# Editing an antibody Fv against TusB

The target is the bacterial sulfurtransferase complex subunit TusB.

Target sequence: MSNLYLVDKIYGQNGLKIAQSDPDAKVVLIQDGVYLDASALAAKGAKVYAVAPDVERRGLSGKLSGSVEIIDYDQLVDLIVANKVINFA

Starting Fv, numbered sequentially along each chain: VH: QVQLVQSGAEVKKPGASVKVSCKAFGYNFTYNFLHWVRQAPGQGLEWVGWINPYNGGANYAQKFQGRVTMTRDTSISTAYMELSRLRSDDTAVYYCARPIDPAHKSGIWGQGTMVTVSS VL: DIQMTQSPSSVSASVGDRVTIACRASESRSSDLNWYQQRPGKAPQLLIYAASRLASGVPSRFSGSGSGTDFTLTINSLQPEDFATYYCQQDYAYRWTFGGGTKLEIK

The predicted pose of the binder on its target:
Amino acid sequence: MSNLYLVDKIYGQNGLKIAQSDPDAKVVLIQDGVYLDASALAAKGAKVYAVAPDVERRGLSGKLSGSVEIIDYDQLVDLIVANKVINFA
Amino acid sequence: QVQLVQSGAEVKKPGASVKVSCKAFGYNFTYNFLHWVRQAPGQGLEWVGWINPYNGGANYAQKFQGRVTMTRDTSISTAYMELSRLRSDDTAVYYCARPIDPAHKSGIWGQGTMVTVSS
Amino acid sequence: DIQMTQSPSSVSASVGDRVTIACRASESRSSDLNWYQQRPGKAPQLLIYAASRLASGVPSRFSGSGSGTDFTLTINSLQPEDFATYYCQQDYAYRWTFGGGTKLEIK
């Protein structure tokens, strides 16, 4: 069971730093966390997700790294159920 | 109904290129990565790479780097895999597949496209 | 990248038997191991995801277990329709690695 780091703006940079030392990290960028740059984590082999409504509401559709997978809310719920959630939101 | 439908069988000569298509139905094509996997006759499964249909990002297995290009056309919900400088050992069934990641309790695979490379 | 070693390469068993198939990863990655069934001439079909979770519509006689580097697929009470080839697959950082496959023959 992997750690799923929920990343929003307020504590999200701390979440990204802790996730860098976790070899099985999964990171979900939510709300204003979609502004944060998680490209270093993706390059190190973490799975990085962003929630489609949060990206699209902020006009960021063309701005995310190709290594960030875009998901909907139903998929976010399934990630939460299947993983150990660590909340930095 | 979620479905991936692939283009028809192809016969090619060594040195040519092939472009296989994969059209998505029943979900937002731009969400989730789309993977390509091949299987030579009587052999196991071999991962080729993925494309992110949202923005066109792609990642390839080392074996195919420099010979494969993955693209998409979001206006028709279609992904493409092009393999160049074909050799006889590229003869395989090529599949597109949607990832199993936790939103989906079933993997969705295309029906496969047979590519035969012979002189 | 992760290397996947799958054993046995083939197995012959009778209807009603319990069959176990093993898969070993070269590195410990616990959460993203999947199992597929492939019938001759068909695309692979998902059986198990996240090491132990049953895919939709998969009979309960199939189960997956393991973590770290060692994983197993178990078929309890083998049925004639279970004749197929089985593959494990590790998904690490969106890069996929398949085991070599196990062909299951029904006596």

All structures and binding outcomes here are computed predictions that only experiments could confirm.

## Candidate 1

The starting Fv, our first template, receives heavy-chain N to Y at position 32 and Y to V at 54, plus light-chain R to T at 29 and Y to F at 94. By the model, this candidate is far less likely to bind.

No reliable complex emerges. In the template, heavy-chain N32 hydrogen-bonds to target E69 and Q75, heavy-chain Y54 to target E56 and S61, and light-chain Y94 to target V48 and E69. All change together, so the cause is unclear.

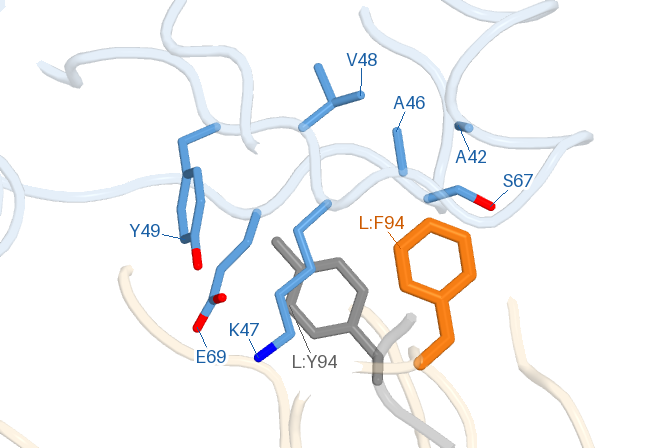
Light-chain Y to F at 94 is overlaid on the earlier pose near target K47, V48 and E69, with the old side chain gray, the new orange and the target blue. These views use one predicted model apiece and draw its polar contacts as dashes; some don't hold up in repeat predictions, and the text doesn't count them.

## Candidate 2

The edits are heavy-chain A to L at position 103 and light-chain Y to H at 94. The model finds binding more likely, and this candidate becomes the template.

Heavy-chain A103 only grazes target D78, whereas the longer leucine rests against target D74. Light-chain H94 gives up tyrosine's hydrogen bonds and lies against target K47 and Y49, while light-chain D91 gains a backbone hydrogen bond to target K47. Improved packing may explain the gain, but neither edit is tested alone.

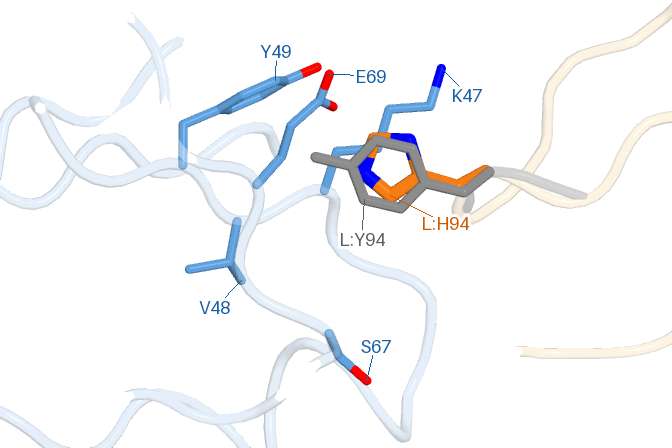
Light-chain Y to H at 94 appears with target K47, Y49 and E69.

## Candidate 3

Heavy-chain F to Y at position 33 is paired with P to Y at 102. Predicted binding becomes much less likely.

The model cannot place this candidate with confidence. In the template, heavy-chain F33 covers target S67, V68 and E69, and heavy-chain P102 meets target D78. An added hydroxyl at 33 may fit poorly, although the second edit could also contribute.

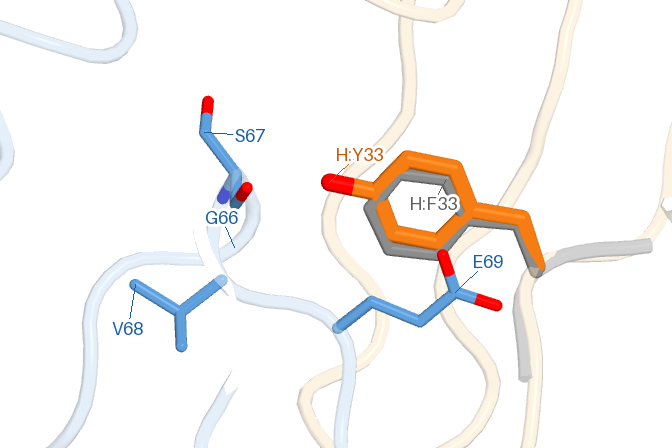
Heavy-chain F to Y at 33 is overlaid on the earlier pose beside target G66 through E69.

## Candidate 4

This candidate combines heavy-chain F to V at position 33 with light-chain D to S at 32. It is far less likely to bind, according to the model.

No dependable pose results. Valine lacks the broad ring that covers target S67 through E69, and neutral serine cannot reproduce the salt bridges from light-chain D32 to target K26 and K47. Either loss could matter.

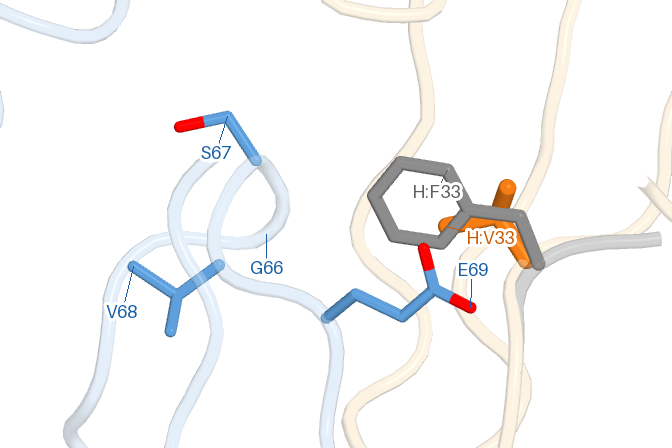
Heavy-chain F to V at 33 is shown with target G66 through E69.

## Candidate 5

Light-chain S to R at position 30 accompanies Y to L at 92. The model rates binding less likely.

Light-chain R30 makes backbone hydrogen bonds to target S2 and D24, where serine has little contact. However, light-chain L92 loses tyrosine's hydrogen bond to the target K44 backbone and its contact with target G45, and light-chain R53 leaves target A82. These losses appear to outweigh the gains.

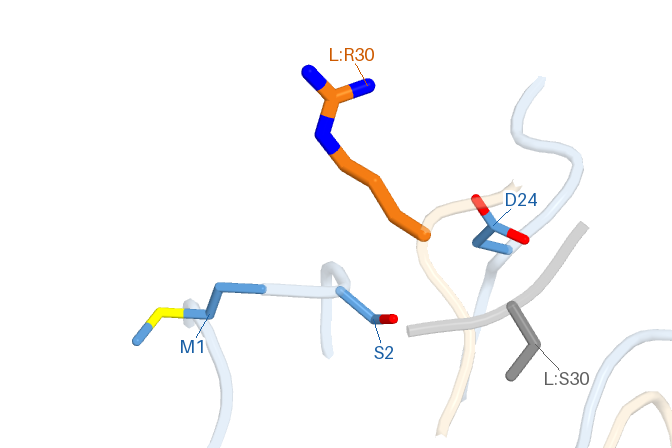
Light-chain S to R at 30 appears near target M1, S2 and D24, with the old binder overlaid on the new pose.

## Candidate 6

Heavy-chain N to F at position 52, N to H at 55 and P to Y at 102 join light-chain S to F at 31. The computed likelihood of binding falls sharply.

No convincing complex is found. The template's heavy-chain N52 and N55 hydrogen-bond to the target backbone between L64 and V68, and its light-chain S31 bonds to target D24. Rings may be poor substitutes for these compact polar groups.

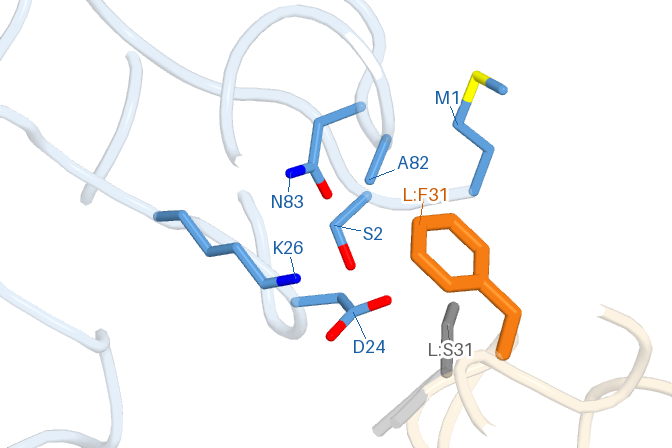
Light-chain S to F at 31 is overlaid on the earlier pose near target M1, S2 and D24.

## Candidate 7

The light-chain edits are S to G at position 31 and Y to I at 92. Binding is less likely, by the model.

Glycine loses serine's hydrogen bonds to target D24, and isoleucine loses tyrosine's contacts with target K44 and G45. Light-chain R29 gains a salt bridge to target D24, apparently without compensating. As in candidate 5, light-chain R53 leaves target A82, showing how edits can affect unedited positions.

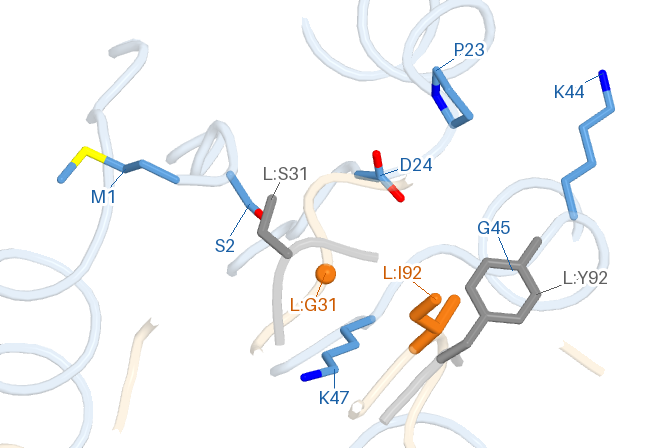
Light-chain S to G at 31 and Y to I at 92 appear with target D24, K44 and G45.

## Candidate 8

Heavy-chain L to A at position 103, a reversion, comes with light-chain S to I at 31. The model makes this candidate much less likely to bind.

Alanine gives up leucine's contact with target D74. Isoleucine touches target M1 but loses the hydrogen bonds to target D24, and light-chain D91 loses its backbone bond to target K47. Reduced packing and lost polar contacts plausibly both contribute.

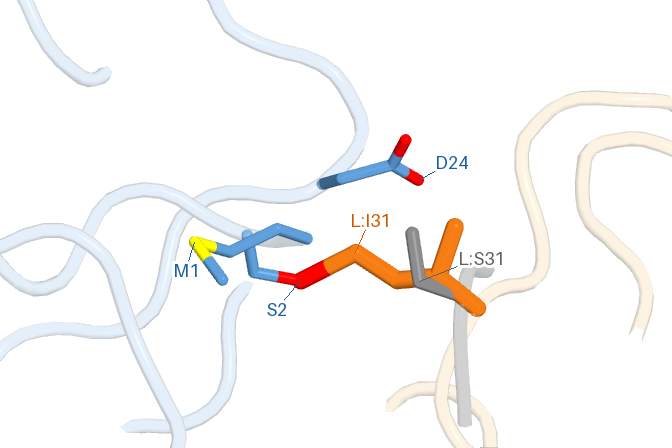
Light-chain S to I at 31 is shown with target M1, S2 and D24.

## Candidate 9

Here heavy-chain N to S at position 32 joins F to V at 33. The prediction is that binding becomes far less likely.

The pose is unresolved. In the template, these neighbors lie along target S67 through I70, with heavy-chain N32 pairing backbone to backbone with target I70. Losing the ring is a suspect shared with candidate 4, though neither candidate isolates it.

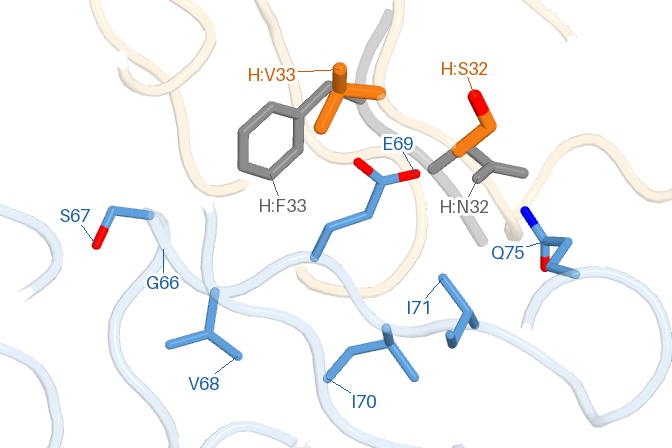
Heavy-chain N to S at 32 and F to V at 33 appear with target S67, E69, I70 and Q75.

## Candidate 10

The heavy-chain edits are T to L at position 30 and P to Y at 102. By the model, the chance of binding drops steeply.

Heavy-chain position 30 has no stable target contact before or after. Heavy-chain Y102 keeps proline's contact with target D78 and also reaches target A82. These contacts do not explain the decline.

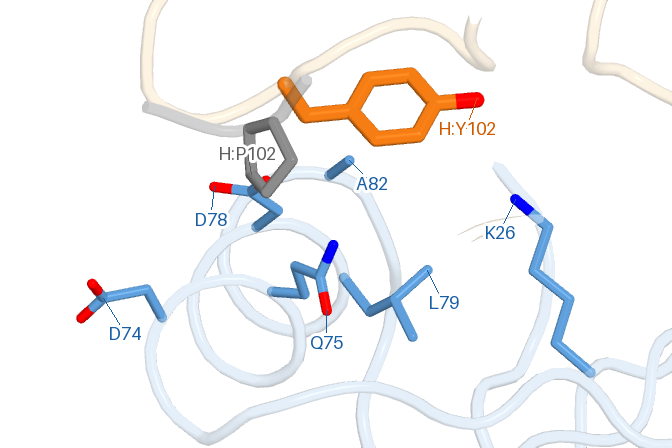
Heavy-chain P to Y at 102 is shown with target D78, L79 and A82.

## Candidate 11

Heavy-chain F to H at position 33 is combined with light-chain A to Q at 93. This candidate is modelled as less likely to bind.

Histidine still meets target S67 and E69 and adds a hydrogen bond to the target G66 backbone, but contact with target V68 and the backbone bond to E69 disappear. Glutamine, like alanine, touches target G45. Although light-chain H94 gains hydrogen bonds to target V48 and E69, phenylalanine's nonpolar surface may be worth more.

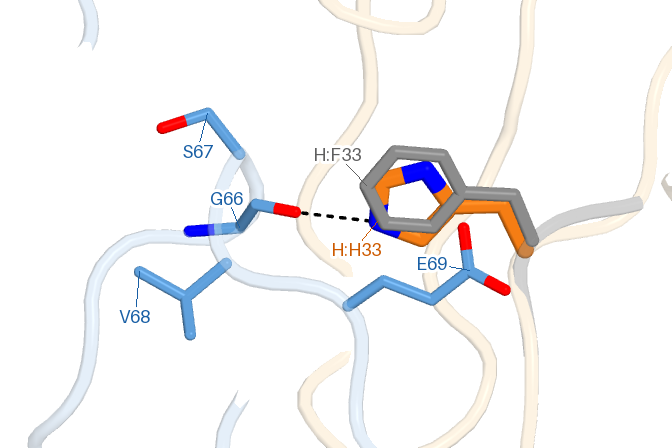
Heavy-chain F to H at 33 appears beside target G66 through E69.

## Candidate 12

Light-chain D to W at position 91 comes with H to E at 94. The model judges binding far less likely.

It offers no trustworthy pose. Tryptophan removes the charge that pairs with target K47, while glutamate replaces a ring lying against target K47 and Y49 with an acid near target E69. Lost attraction and added repulsion are both plausible.

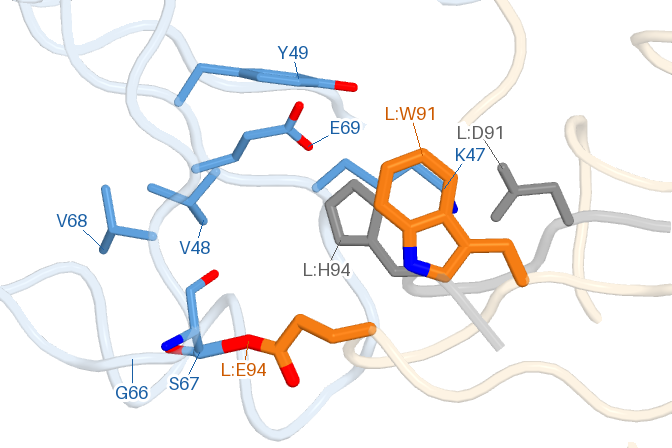
Light-chain D to W at 91 and H to E at 94 appear with target K47, Y49 and E69.

## Candidate 13

Heavy-chain Y to D at position 31, F to V at 33 and Y to P at 54 accompany light-chain R to L at 53. The result is less likely to bind, by the model.

The Fv docks differently. Heavy-chain position 31 leaves target A52, I70 and D72 for a salt bridge with target K47, close to the like-charged E69. Heavy-chain V33 moves to target G45, heavy-chain P54 only brushes target S67, and light-chain L53 meets target V81 and A82. The removed rings may together help set the template's orientation.

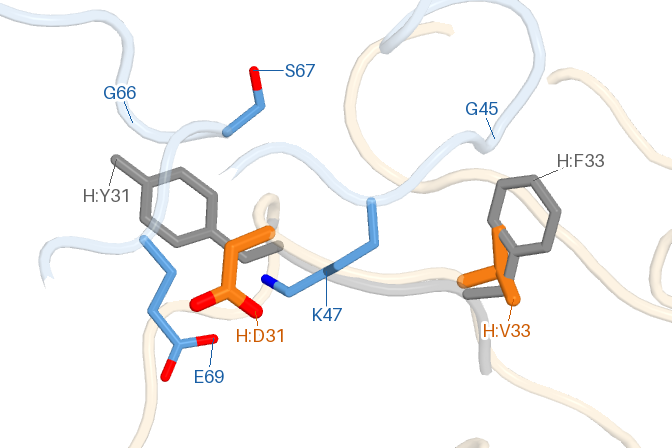
Heavy-chain Y to D at 31 and F to V at 33 appear near target G45, K47 and E69, with the old binder overlaid on the new pose.

## Candidate 14

The edits are heavy-chain R to L at position 98 and light-chain D to N at 32. Binding becomes much less likely in the model.

No reliable placement emerges. Asparagine keeps aspartate's shape but cannot form its salt bridges to target K26 and K47, suggesting that charge matters here. Heavy-chain R98 only skims target Q75, though it could also support its own loop.

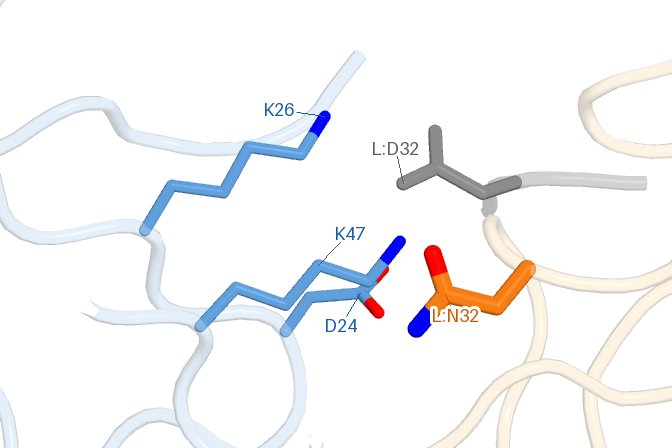
Light-chain D to N at 32 is shown with target D24, K26 and K47.

## Candidate 15

Heavy-chain N to W at position 32 and P to H at 99 join light-chain S to H at 31 and R to F at 53. The model finds this combination far less likely to bind.

Its pose is uncertain. Tryptophan may crowd the backbone pairing with target I70, and light-chain H31 may disrupt bonding to target D24, but the effects cannot be separated.

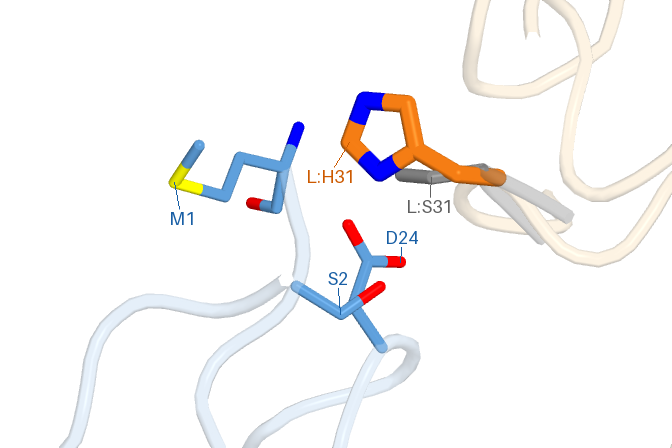
Light-chain S to H at 31 appears with target M1, S2 and D24.

## Candidate 16

The heavy-chain edits are N to G at position 32, P to Y at 102, K to N at 105 and G to V at 107. By the model, this candidate is more likely to bind, and it becomes the template.

Heavy-chain G32 keeps the backbone pairing with target I70 but releases target E69 and Q75. Heavy-chain Y102 now nestles against target Y49, E69, Q75 and L79, with a hydrogen bond to E69 and a backbone hydrogen bond to D78. Heavy-chain N105 and V107 make no lasting target contact, and light-chain R53 leaves target A82.

The same tyrosine appears in candidates 3, 6 and 10, which all retain heavy-chain N32 and fare poorly. Glycine may clear room for the ring, or the edits at 105 and 107 may reshape its loop.

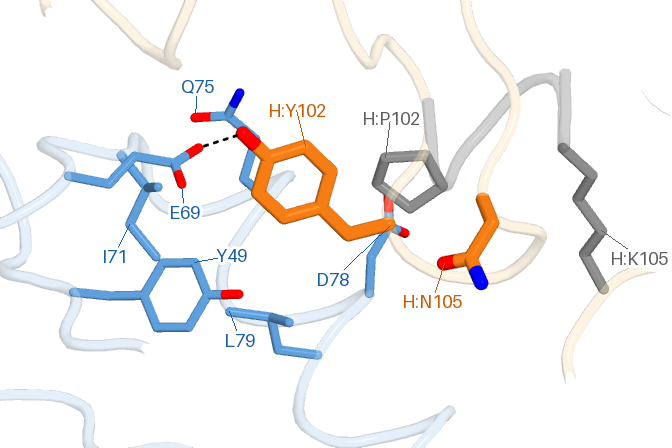
Heavy-chain P to Y at 102 and K to N at 105 appear with target Y49, E69, Q75 and L79, with the old binder overlaid on the new pose.

## Candidate 17

Heavy-chain G to D at position 32, F to K at 33 and Y to R at 102 come with light-chain S to G at 30. Predicted binding is far less likely.

The model settles on no pose. Flexible, charged side chains replace the rings covering target Y49, S67 through E69, Q75 and L79, and the new aspartate may repel target E69. Light-chain S30 has little contact to lose.

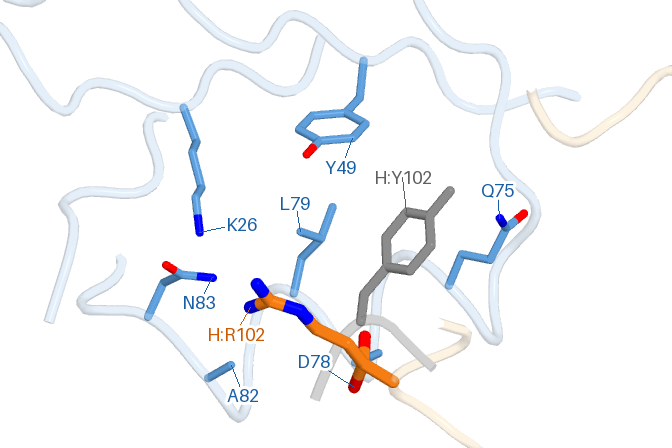
Heavy-chain Y to R at 102 is shown with target Y49, Q75, D78 and L79.

## The resulting design

Candidate 16 is the best overall: VH: QVQLVQSGAEVKKPGASVKVSCKAFGYNFTYGFLHWVRQAPGQGLEWVGWINPYNGGANYAQKFQGRVTMTRDTSISTAYMELSRLRSDDTAVYYCARPIDYLHNSVIWGQGTMVTVSS VL: DIQMTQSPSSVSASVGDRVTIACRASESRSSDLNWYQQRPGKAPQLLIYAASRLASGVPSRFSGSGSGTDFTLTINSLQPEDFATYYCQQDYAHRWTFGGGTKLEIK

It carries heavy-chain G32, Y102, L103, N105 and V107 and light-chain H94. The model gives it a confident interface and finds it far more likely to bind than the starting Fv.

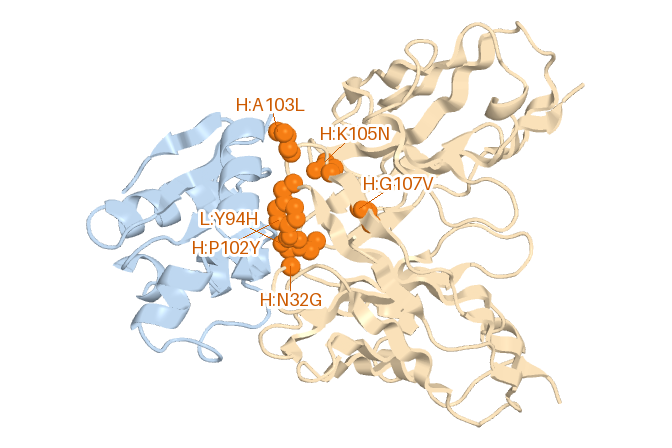
The final complex shows the target in pale blue, the binder in pale orange and side chains that differ from the start as orange spheres.

## What TusB wants from a binder

The predictions favor heavy-chain aromatic rings: Y31 against target A52, I70 and D72, F33 across target S67 through E69, and Y54 at target E56, S61 and I70. Heavy-chain W50 adds contact with target G66 and S67, while the small amides of heavy-chain N52 and N55 bond to that loop's backbone. Heavy-chain Y102 is favored only in the combination that includes G32, N105 and V107, where the neighboring L103 rests on target D78, V81 and A82.

Among light-chain positions, the predictions favor acids at 32 and 91 facing the target's K26 and K47 patch, a small hydrogen-bonding serine at 31 beside target D24, tyrosine at 92 against target G45, and histidine at 94 against target K47 and Y49.

They disfavor combinations that replace heavy-chain F33, neutralize those light-chain acids, or add bulk at heavy-chain 32 or light-chain 31. Because every candidate carries several edits, each preference is an inference that may depend on its neighbors.